User: The target is limonene-1,2-epoxide hydrolase from Pseudomonadota: MSLIEAFNANDLDAITDHFTDTSVYHNIPMEAVTGAAAIREALNGFLGMSTAIDWVLVHIAEGEDGAVLTERVDRFEINGKWLELPVMGTFEVSGGKIQAWRDYFDLNQFQSQLA

The starting binder is an antibody Fv: VH: QVQLVQSGAEVKKTGSSVKVSCKASGYNLDSSYMHWVRQAPGQALEWMGHFLFRKNEAKYNDKFKGRVTLTVDRSMSTAYMELSSLRSEDTAMYYCKTSPDGIEYWGQGTMVTVSS VL: DIVMTQSPDSLAVSLGERATINCKSSQSLFNRFVGLDALTWYQQKPGQPPKLLIYWASIRASGVPDRFSGSGSGTDFTLTISSLQAEDVAVYYCQNQKNPPYTFGQGTKVEIK

Predicted complex (target, then binder):
């Protein structure tokens, strides 16, 4: 199950399976989180508020060094309303696991939709 | 208009069970959680658990040690909270709550009185 | 479990004066995914269910008068009523929305002095 499929299923166990104890998840406007257990904990509170998740892949590319670059629109249904967040994400994959994941987005654009 | 209408007051003996209903209308049931919150007379509010209709899944406050069961009847648009092995400290007003349009709606409350 | 502690337990304030209610959490309520504090404030009048006032620590719910404001971050939060009105007599609760169980403070009763 791909990471996007795991998020769209709102399946925290499936999401967590993509990471190891050394994986780094970094929503760039905020602090990075290291390790599958810590990543699970950081996601748990927010994903528990979502009634549906629909991450839409717009473009995908692979760099010469093997990094995976994505353009996405990340959509979340919270309290009956769909939030939409344009995101650029970089994934460094090794041994079938994500070693580093960085997401770039406008924090104010995200936070203003939570009101 | 969104409405949550709860079942009427209950008087129960210790050791028995109670099942409170919450009939929901006026919104898409799949788009929000149904929460259950109780309040003993003169006491603070206490979160009991929630149910997500879309996934047919419940999550509970472990404080209740498996005594709470949350279920739904989708054909009747009704959520249920069952509390078993009742104790006198379970005497409380029981509420259902949902937030389907970013606005919070509460049921009117169901008083459950537990006596020996 | 996150323990929520309010102070004071009760407060008497003259009409038109400012009321201040404090809420302290045993753990940070900062949500690292959204960059906001997951703290809500409720108002409850006798015989009624609670009414949502503030969410994400500082955002007023629809229909809540401007005299209500929330502030603070991390573990320390404040609800302020800038000019107390008669209809504001109620018990006020803060609630942790970061992680289940979604625990409440013990409440603060606000009365007219």
């Amino acid at each position: 199950m791909s990471l996007i499929e795991a998020f769209n299923a709102n399946d925290l166990d499936a999401i967590t399976d993509h990471f190891t104890d050394t994986s780094v998840y970094h929503n760039i406007p905020m602090e990075a989180v290291t390790g599958a257990a810590a990543i699970r904990e950081a996601l748990n509170g927010f994903l528990g508020m979502s009634t549906a998740i629909d991450w839409v892949l717009v473009h995908i590319a692979e760099g010469e060094d093997g990094a995976v670059l994505t353009e996405r629109v990340d959509r979340f249904e919270i309290n009956g309303k769909w939030l939409e967040l344009p995101v650029m994400g970089t994934f460094e994959v090794s041994g079938g696991k994500i070693q580093a994941w960085r997401d770039y987005f406008d924090l104010n654009q995200f936070q203003s939709q939570l009101a | 208009q969104v409405q949550l209408v709860q079942s009427g007051a209950e008087v129960k003996k210790t050791g028995s069970s109670v099942k409170v209903s919450c009939k929901a209308s006026g919104y898409n049931l799949d788009s929000s959680y149904m929460h259950w919150v109780r309040q003993a007379p003169g006491q603070a509010l206490e979160w009991m658990g929630h149910f997500l209709f879309r996934k047919n899944e419940a999550k509970y406050n472990d404080k209740f040690k498996g005594r709470v069961t949350l279920t739904v009847d989708r054909s009747m648009s009704t959520a249920y909270m069952e509390l078993s092995s009742l104790r006198s400290e379970d005497t409380a007003m029981y509420y259902c709550k949902t937030s389907p349009d970013g606005i919070e709606y509460w049921g009117q409350g169901t008083m459950v009185t537990v006596s020996s | 479990d996150i323990v929520m502690t309010q102070s004071p337990d009760s407060l008497a304030v003259s009409l038109g004066e400012r009321a201040t209610i404090n809420c302290k959490s045993s753990q940070s309520l900062f949500n690292r995914f959204v960059g906001l504090d997951a703290l809500t404030w409720y108002q409850q009048k006798p015989g009624q269910p609670p009414k949502l006032l503030i969410y994400w620590a500082s955002i007023r719910a629809s229909g809540v008068p401007d005299r209500f404001s929330g502030s603070g971050s991390g573990t320390d939060f404040t609800l302020t009523i800038s000019s107390l009105q008669a209809e504001d007599v109620a018990v006020y609760y803060c609630q942790n929305q970061k992680n289940p169980p979604y625990t409440f403070g013990q409440g603060t009763k606000v009365e007219i002095k």

Where do they meet?

Model: The structures are models, so read every effect on binding as a prediction, not a measurement. Binder residues carry HC (heavy chain) or LC (light chain), numbered sequentially along each chain; all others are the target's.

The HC loops meet target Gly48 to Ala52 and Glu77 to Gly80. The first LC loop reaches a hydrophobic patch around target Phe46 and Phe110.

User: Weaker or stronger: the binder with HC p.Arg54Gln and HC p.Asp101Gln?

Model: Weaker, by prediction. HC Gln54 stays against target Thr51 and Ala52 but loses arginine's salt bridge to Glu77. The backbone hydrogen bond from HC position 101 moves from Asn79 to Gly80, and neighbouring bonds rearrange. The lost charge pair may matter, but neither substitution is tested alone.

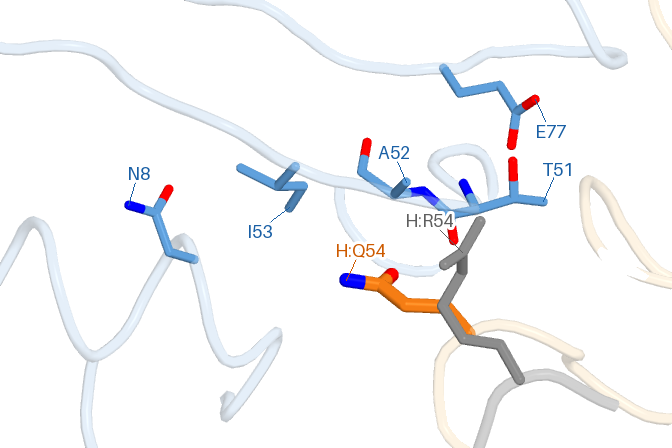
HC p.Arg54Gln, old side chain gray and new orange, with target Thr51, Ala52 and Glu77 in blue. These views use one predicted model apiece and draw its polar contacts as dashes; a bond that most other predictions lack is treated as absent in the text.

User: How does HC p.Leu52Phe stack up against the running best, still the starting design?

Model: Behind it on predicted binding. Either side chain rests on target Thr51, but HC Arg54 loses contact with Ala52. The ring may disturb its neighbour while adding nothing.

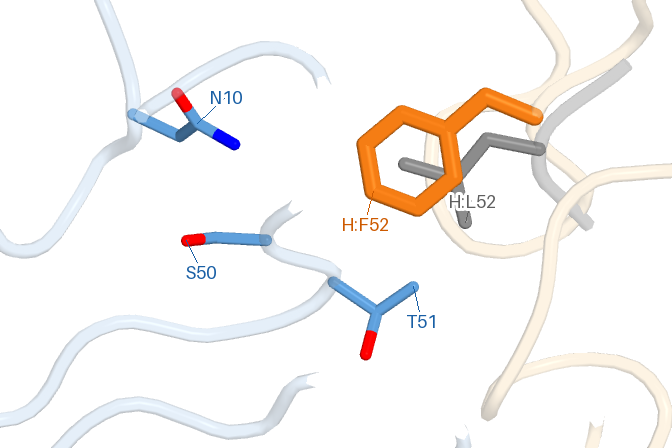
HC p.Leu52Phe beside target Asn10, Ser50 and Thr51.

User: Does HC p.Tyr33Arg weaken binding?

Model: No, modelled binding looks unaffected. Arginine keeps tyrosine's hydrogen bonds to the target backbone at Gly48 and Ser50, though it no longer lies against Met49 and Thr51. The starting design stays.

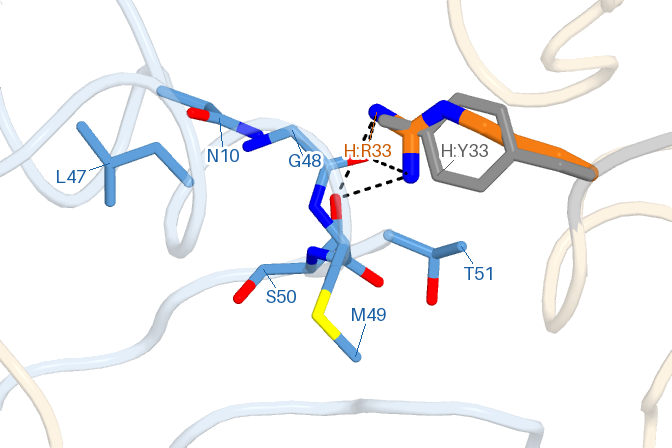
HC p.Tyr33Arg with target Gly48, Met49, Ser50 and Thr51.

User: Weaker or stronger with HC p.Tyr33Ile and LC p.Arg32Tyr?

Model: Stronger in the prediction, making this candidate the running best. LC Tyr32 trades a salt bridge with target Glu31 for contact with Tyr25, Asn27, Met30, Glu31, Val33 and Ala42, plus hydrogen bonds to the Asn27 and Glu31 backbone. HC Ile33 keeps contact with Met49 and Thr51 but gives up tyrosine's hydrogen bonds. Burying the new LC ring is a plausible gain, though the two effects cannot be separated.

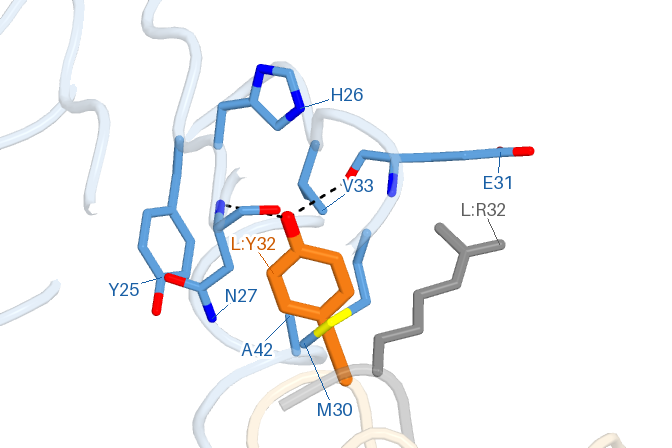
LC p.Arg32Tyr among target Tyr25, Asn27, Met30 and Glu31.

User: How does LC p.Phe30Leu compare with that running best?

Model: Roughly level on computed binding, so it is not kept. Leucine covers target Met30 as phenylalanine does, suggesting that this contact needs no ring. New contacts elsewhere bring no clear benefit.

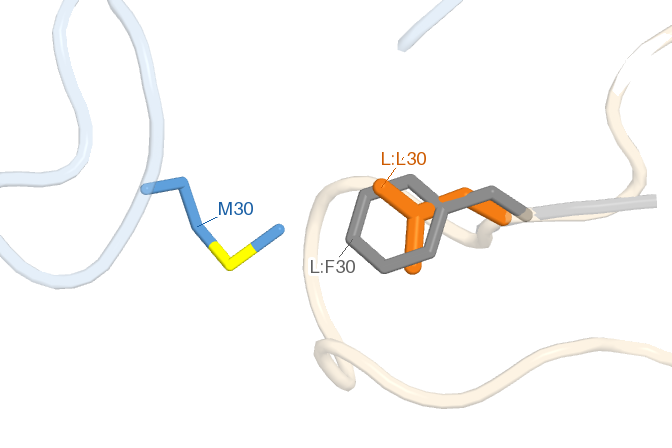
LC p.Phe30Leu next to target Met30.

User: Does HC p.Ser99Glu weaken binding?

Model: No, predicted binding is about the same, and serine stays. Both residues touch target Asn79, and glutamate adds a hydrogen bond to it. The cost of taking water from a charged group may cancel that gain.

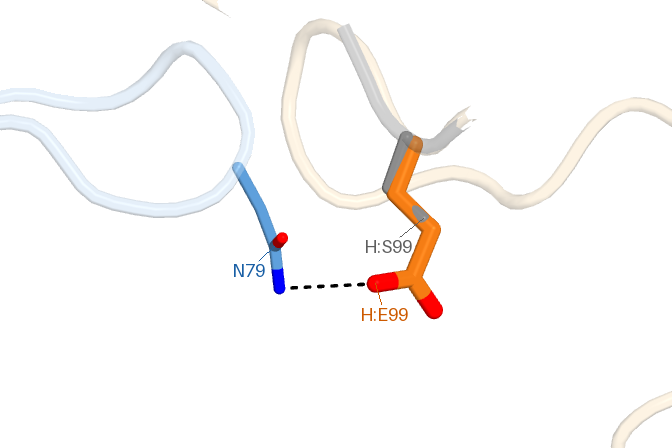
HC p.Ser99Glu next to target Asn79.

User: Is the binder weaker or stronger with LC p.Tyr32Trp?

Model: Stronger, as modelled, and the substitution is carried forward. Tryptophan keeps contact with target Tyr25, Asn27, Met30, Val33 and Ala42 and still bonds to the Glu31 backbone, though not to Asn27. LC Tyr55 also picks up contact with Ala115. The larger ring probably fills the site better.

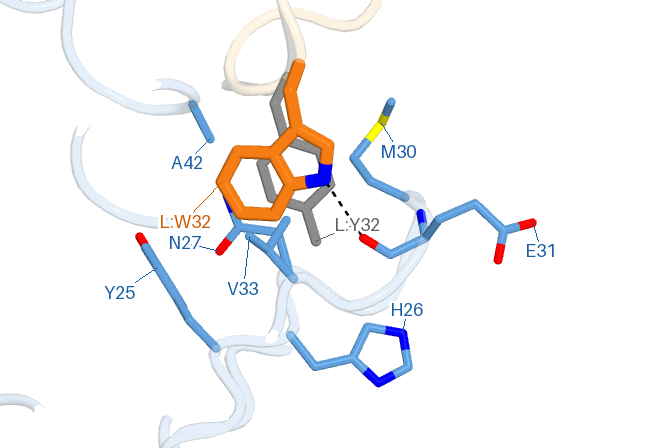
LC p.Tyr32Trp among target Tyr25, Asn27, Met30, Val33 and Ala42.

User: Where does the candidate with HC p.Asp30Ser and HC p.Ser31Ala stand against the running best?

Model: Behind it, by prediction. HC Asp30 only grazes target Thr51 and Glu77, and serine there makes no lasting contact. HC Ala31 preserves the backbone bond to Gly80. Elsewhere, HC Ile33 leaves Met49 and LC Asn99 loses its hydrogen bond to Asn44. The local contacts explain little of this result.

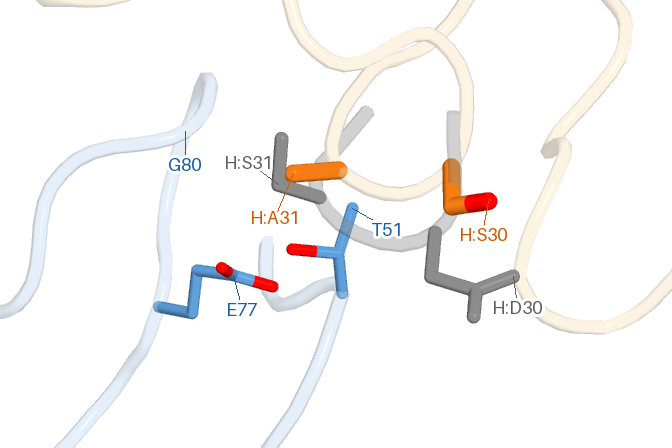
HC p.Asp30Ser and HC p.Ser31Ala with target Thr51, Glu77 and Gly80.

User: Does LC p.Gly35Asn weaken binding?

Model: Yes, and the predicted loss is large. The glycine backbone hydrogen-bonds to target Gln111, whereas asparagine loses that bond and touches Met30. LC Trp56 also parts from Leu114, and HC Ile33 from Met49. The loop may need glycine's small size or backbone freedom to seat itself.

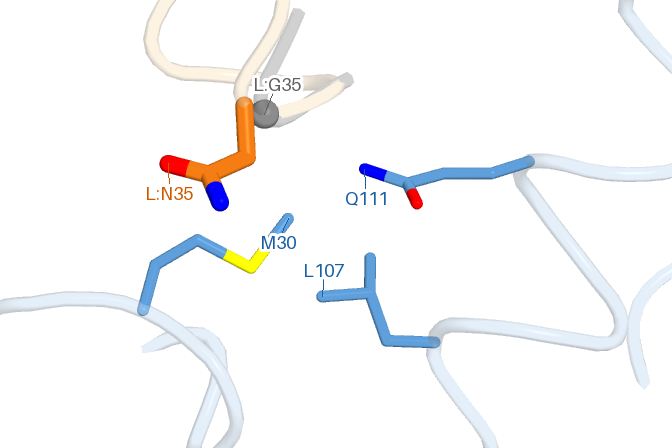
LC p.Gly35Asn with target Met30, Leu107 and Gln111.

User: Weaker or stronger: HC p.Ile33Gln together with LC p.Asn99Arg?

Model: Weaker, in the models. HC Gln33 exchanges isoleucine's contact with target Met49 and Thr51 for a hydrogen bond to the Gly48 backbone. LC Arg99 replaces a hydrogen bond to Asn44 with a salt bridge to Glu41. The new polar contacts apparently fail to repay the losses, but either substitution could be responsible.

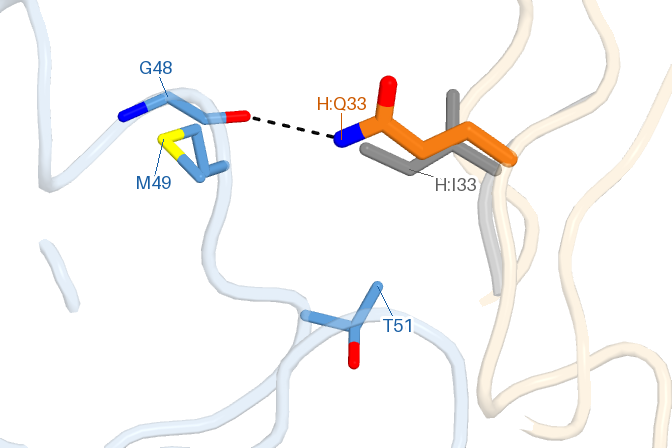
HC p.Ile33Gln with target Gly48, Met49 and Thr51.

User: How does LC p.Phe33Met stack up against the running best?

Model: Roughly level on predicted binding, so phenylalanine remains. Methionine keeps contact with target Leu43 and Phe46 but not with Phe76 or Phe110. A flexible hydrophobic side chain seems an adequate substitute here.

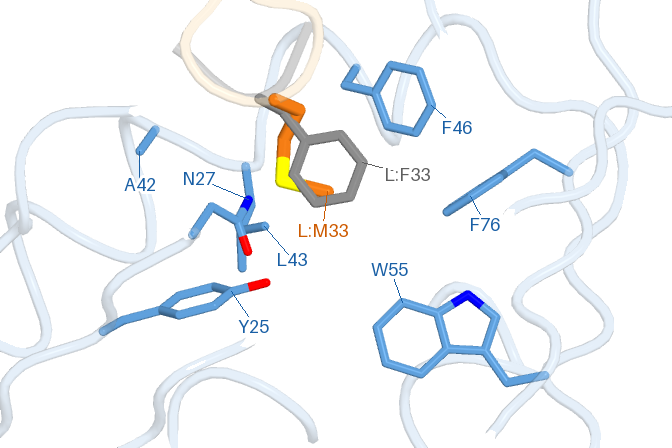
LC p.Phe33Met among target Leu43, Phe46 and Phe76.

User: Does HC p.Ser99Leu with HC p.Pro100Tyr weaken binding?

Model: No, binding looks unchanged in the prediction, and neither is kept. HC Leu99 touches target Asn79 as serine does, HC Tyr100 settles against Gly80, which proline only skims, and HC Asp101 reaches Lys81. The loss of the backbone bond from HC Gly102 to Asn79 may offset those gains.

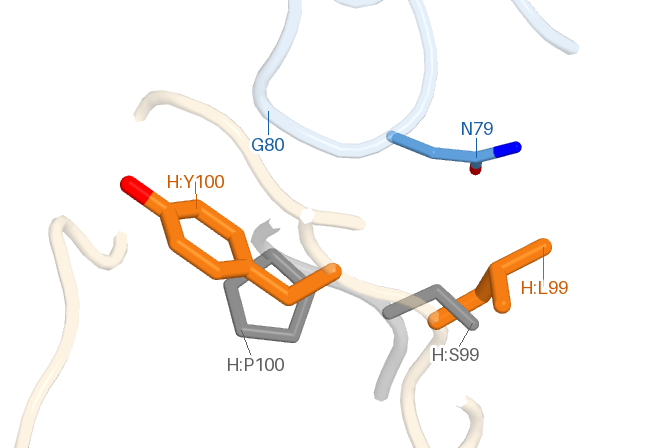
HC p.Ser99Leu and HC p.Pro100Tyr with target Asn79 and Gly80.

User: Weaker or stronger: the binder with LC p.Asn31Asp?

Model: Stronger, by prediction, and this candidate becomes the running best. Asparagine merely brushes target Gly45 and Phe46, while aspartate hydrogen-bonds to the Phe46 backbone. Carboxylates are good acceptors for backbone NH groups, which may explain the gain. Meanwhile, LC Tyr55 gains a bond to the Leu114 backbone and LC Val34 loses touch with that residue.

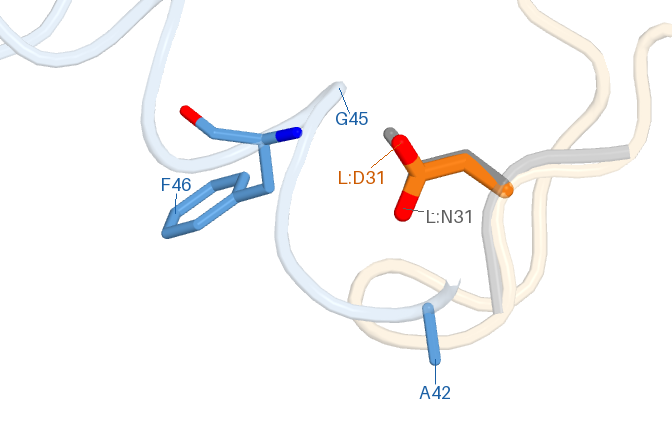
LC p.Asn31Asp with target Ala42, Gly45 and Phe46.

User: How does the candidate with HC p.Pro100Tyr and LC p.Trp32Tyr compare with the running best?

Model: Behind it on modelled binding. HC Tyr100 again leans on target Gly80, and HC Gly102 again loses its backbone bond to Asn79. LC Tyr32 recovers its bond to Asn27 but offers a smaller ring. Losing tryptophan is the likelier cause, given the earlier direct comparison.

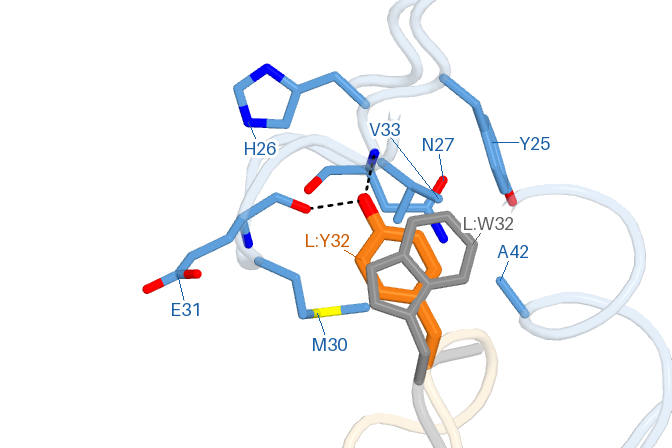
LC p.Trp32Tyr among target Tyr25, Asn27, Met30 and Glu31.

User: Does combining LC p.Phe33Met and LC p.Gln97Gly weaken binding?

Model: No, computed binding looks unaffected, and the running best stands. LC Met33 again holds target Leu43 and Phe46, while either residue at LC position 97 scarcely reaches Met49. LC Asp31 loses its bond to Phe46 as LC Asn99 gains one to the Gly45 backbone, perhaps in compensation.

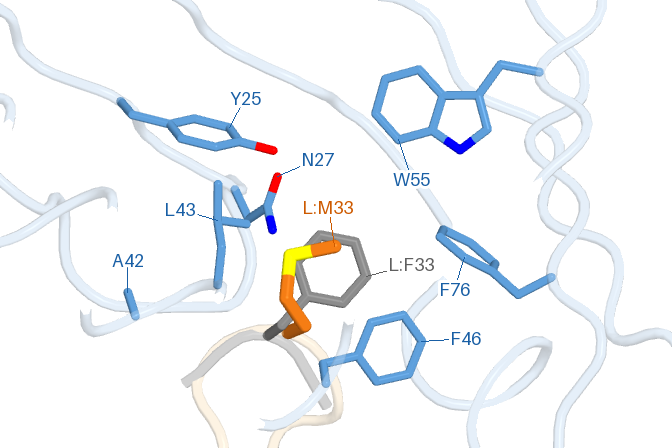
LC p.Phe33Met with target Leu43, Phe46 and Phe76.

User: Which design is best overall?

Model: The one with HC p.Tyr33Ile, LC p.Asn31Asp and LC p.Arg32Trp. It is predicted to bind far better than the start, and its interface is modelled with confidence.

Its sequence is: VH: QVQLVQSGAEVKKTGSSVKVSCKASGYNLDSSIMHWVRQAPGQALEWMGHFLFRKNEAKYNDKFKGRVTLTVDRSMSTAYMELSSLRSEDTAMYYCKTSPDGIEYWGQGTMVTVSS VL: DIVMTQSPDSLAVSLGERATINCKSSQSLFDWFVGLDALTWYQQKPGQPPKLLIYWASIRASGVPDRFSGSGSGTDFTLTISSLQAEDVAVYYCQNQKNPPYTFGQGTKVEIK

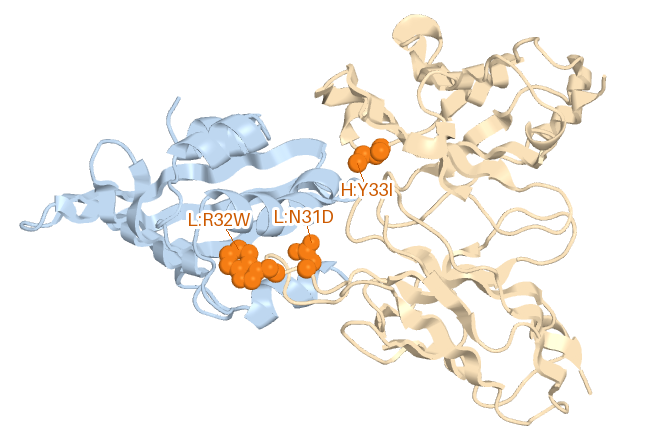
The final complex, target pale blue and binder pale orange, with side chains that differ from the start as orange spheres.

User: What does this target want from a binder?

Model: The predictions favor a large aromatic at LC position 32, tryptophan over tyrosine, against target Tyr25, Met30 and Val33. They also favor aspartate at LC position 31 by the Phe46 backbone, a hydrophobic residue at LC position 33 against Leu43 and Phe46, and glycine at LC position 35 by Gln111.

On the other chain, the favored design has HC Ile33 and HC Leu52 against Thr51, HC Arg54 paired with Glu77, and backbone bonds to Asn79 and Gly80, though much of that evidence comes from paired substitutions.

The models argue against asparagine at LC position 35 above all, and against phenylalanine at HC position 52. Larger side chains at HC positions 99 and 100 add contacts without a predicted gain.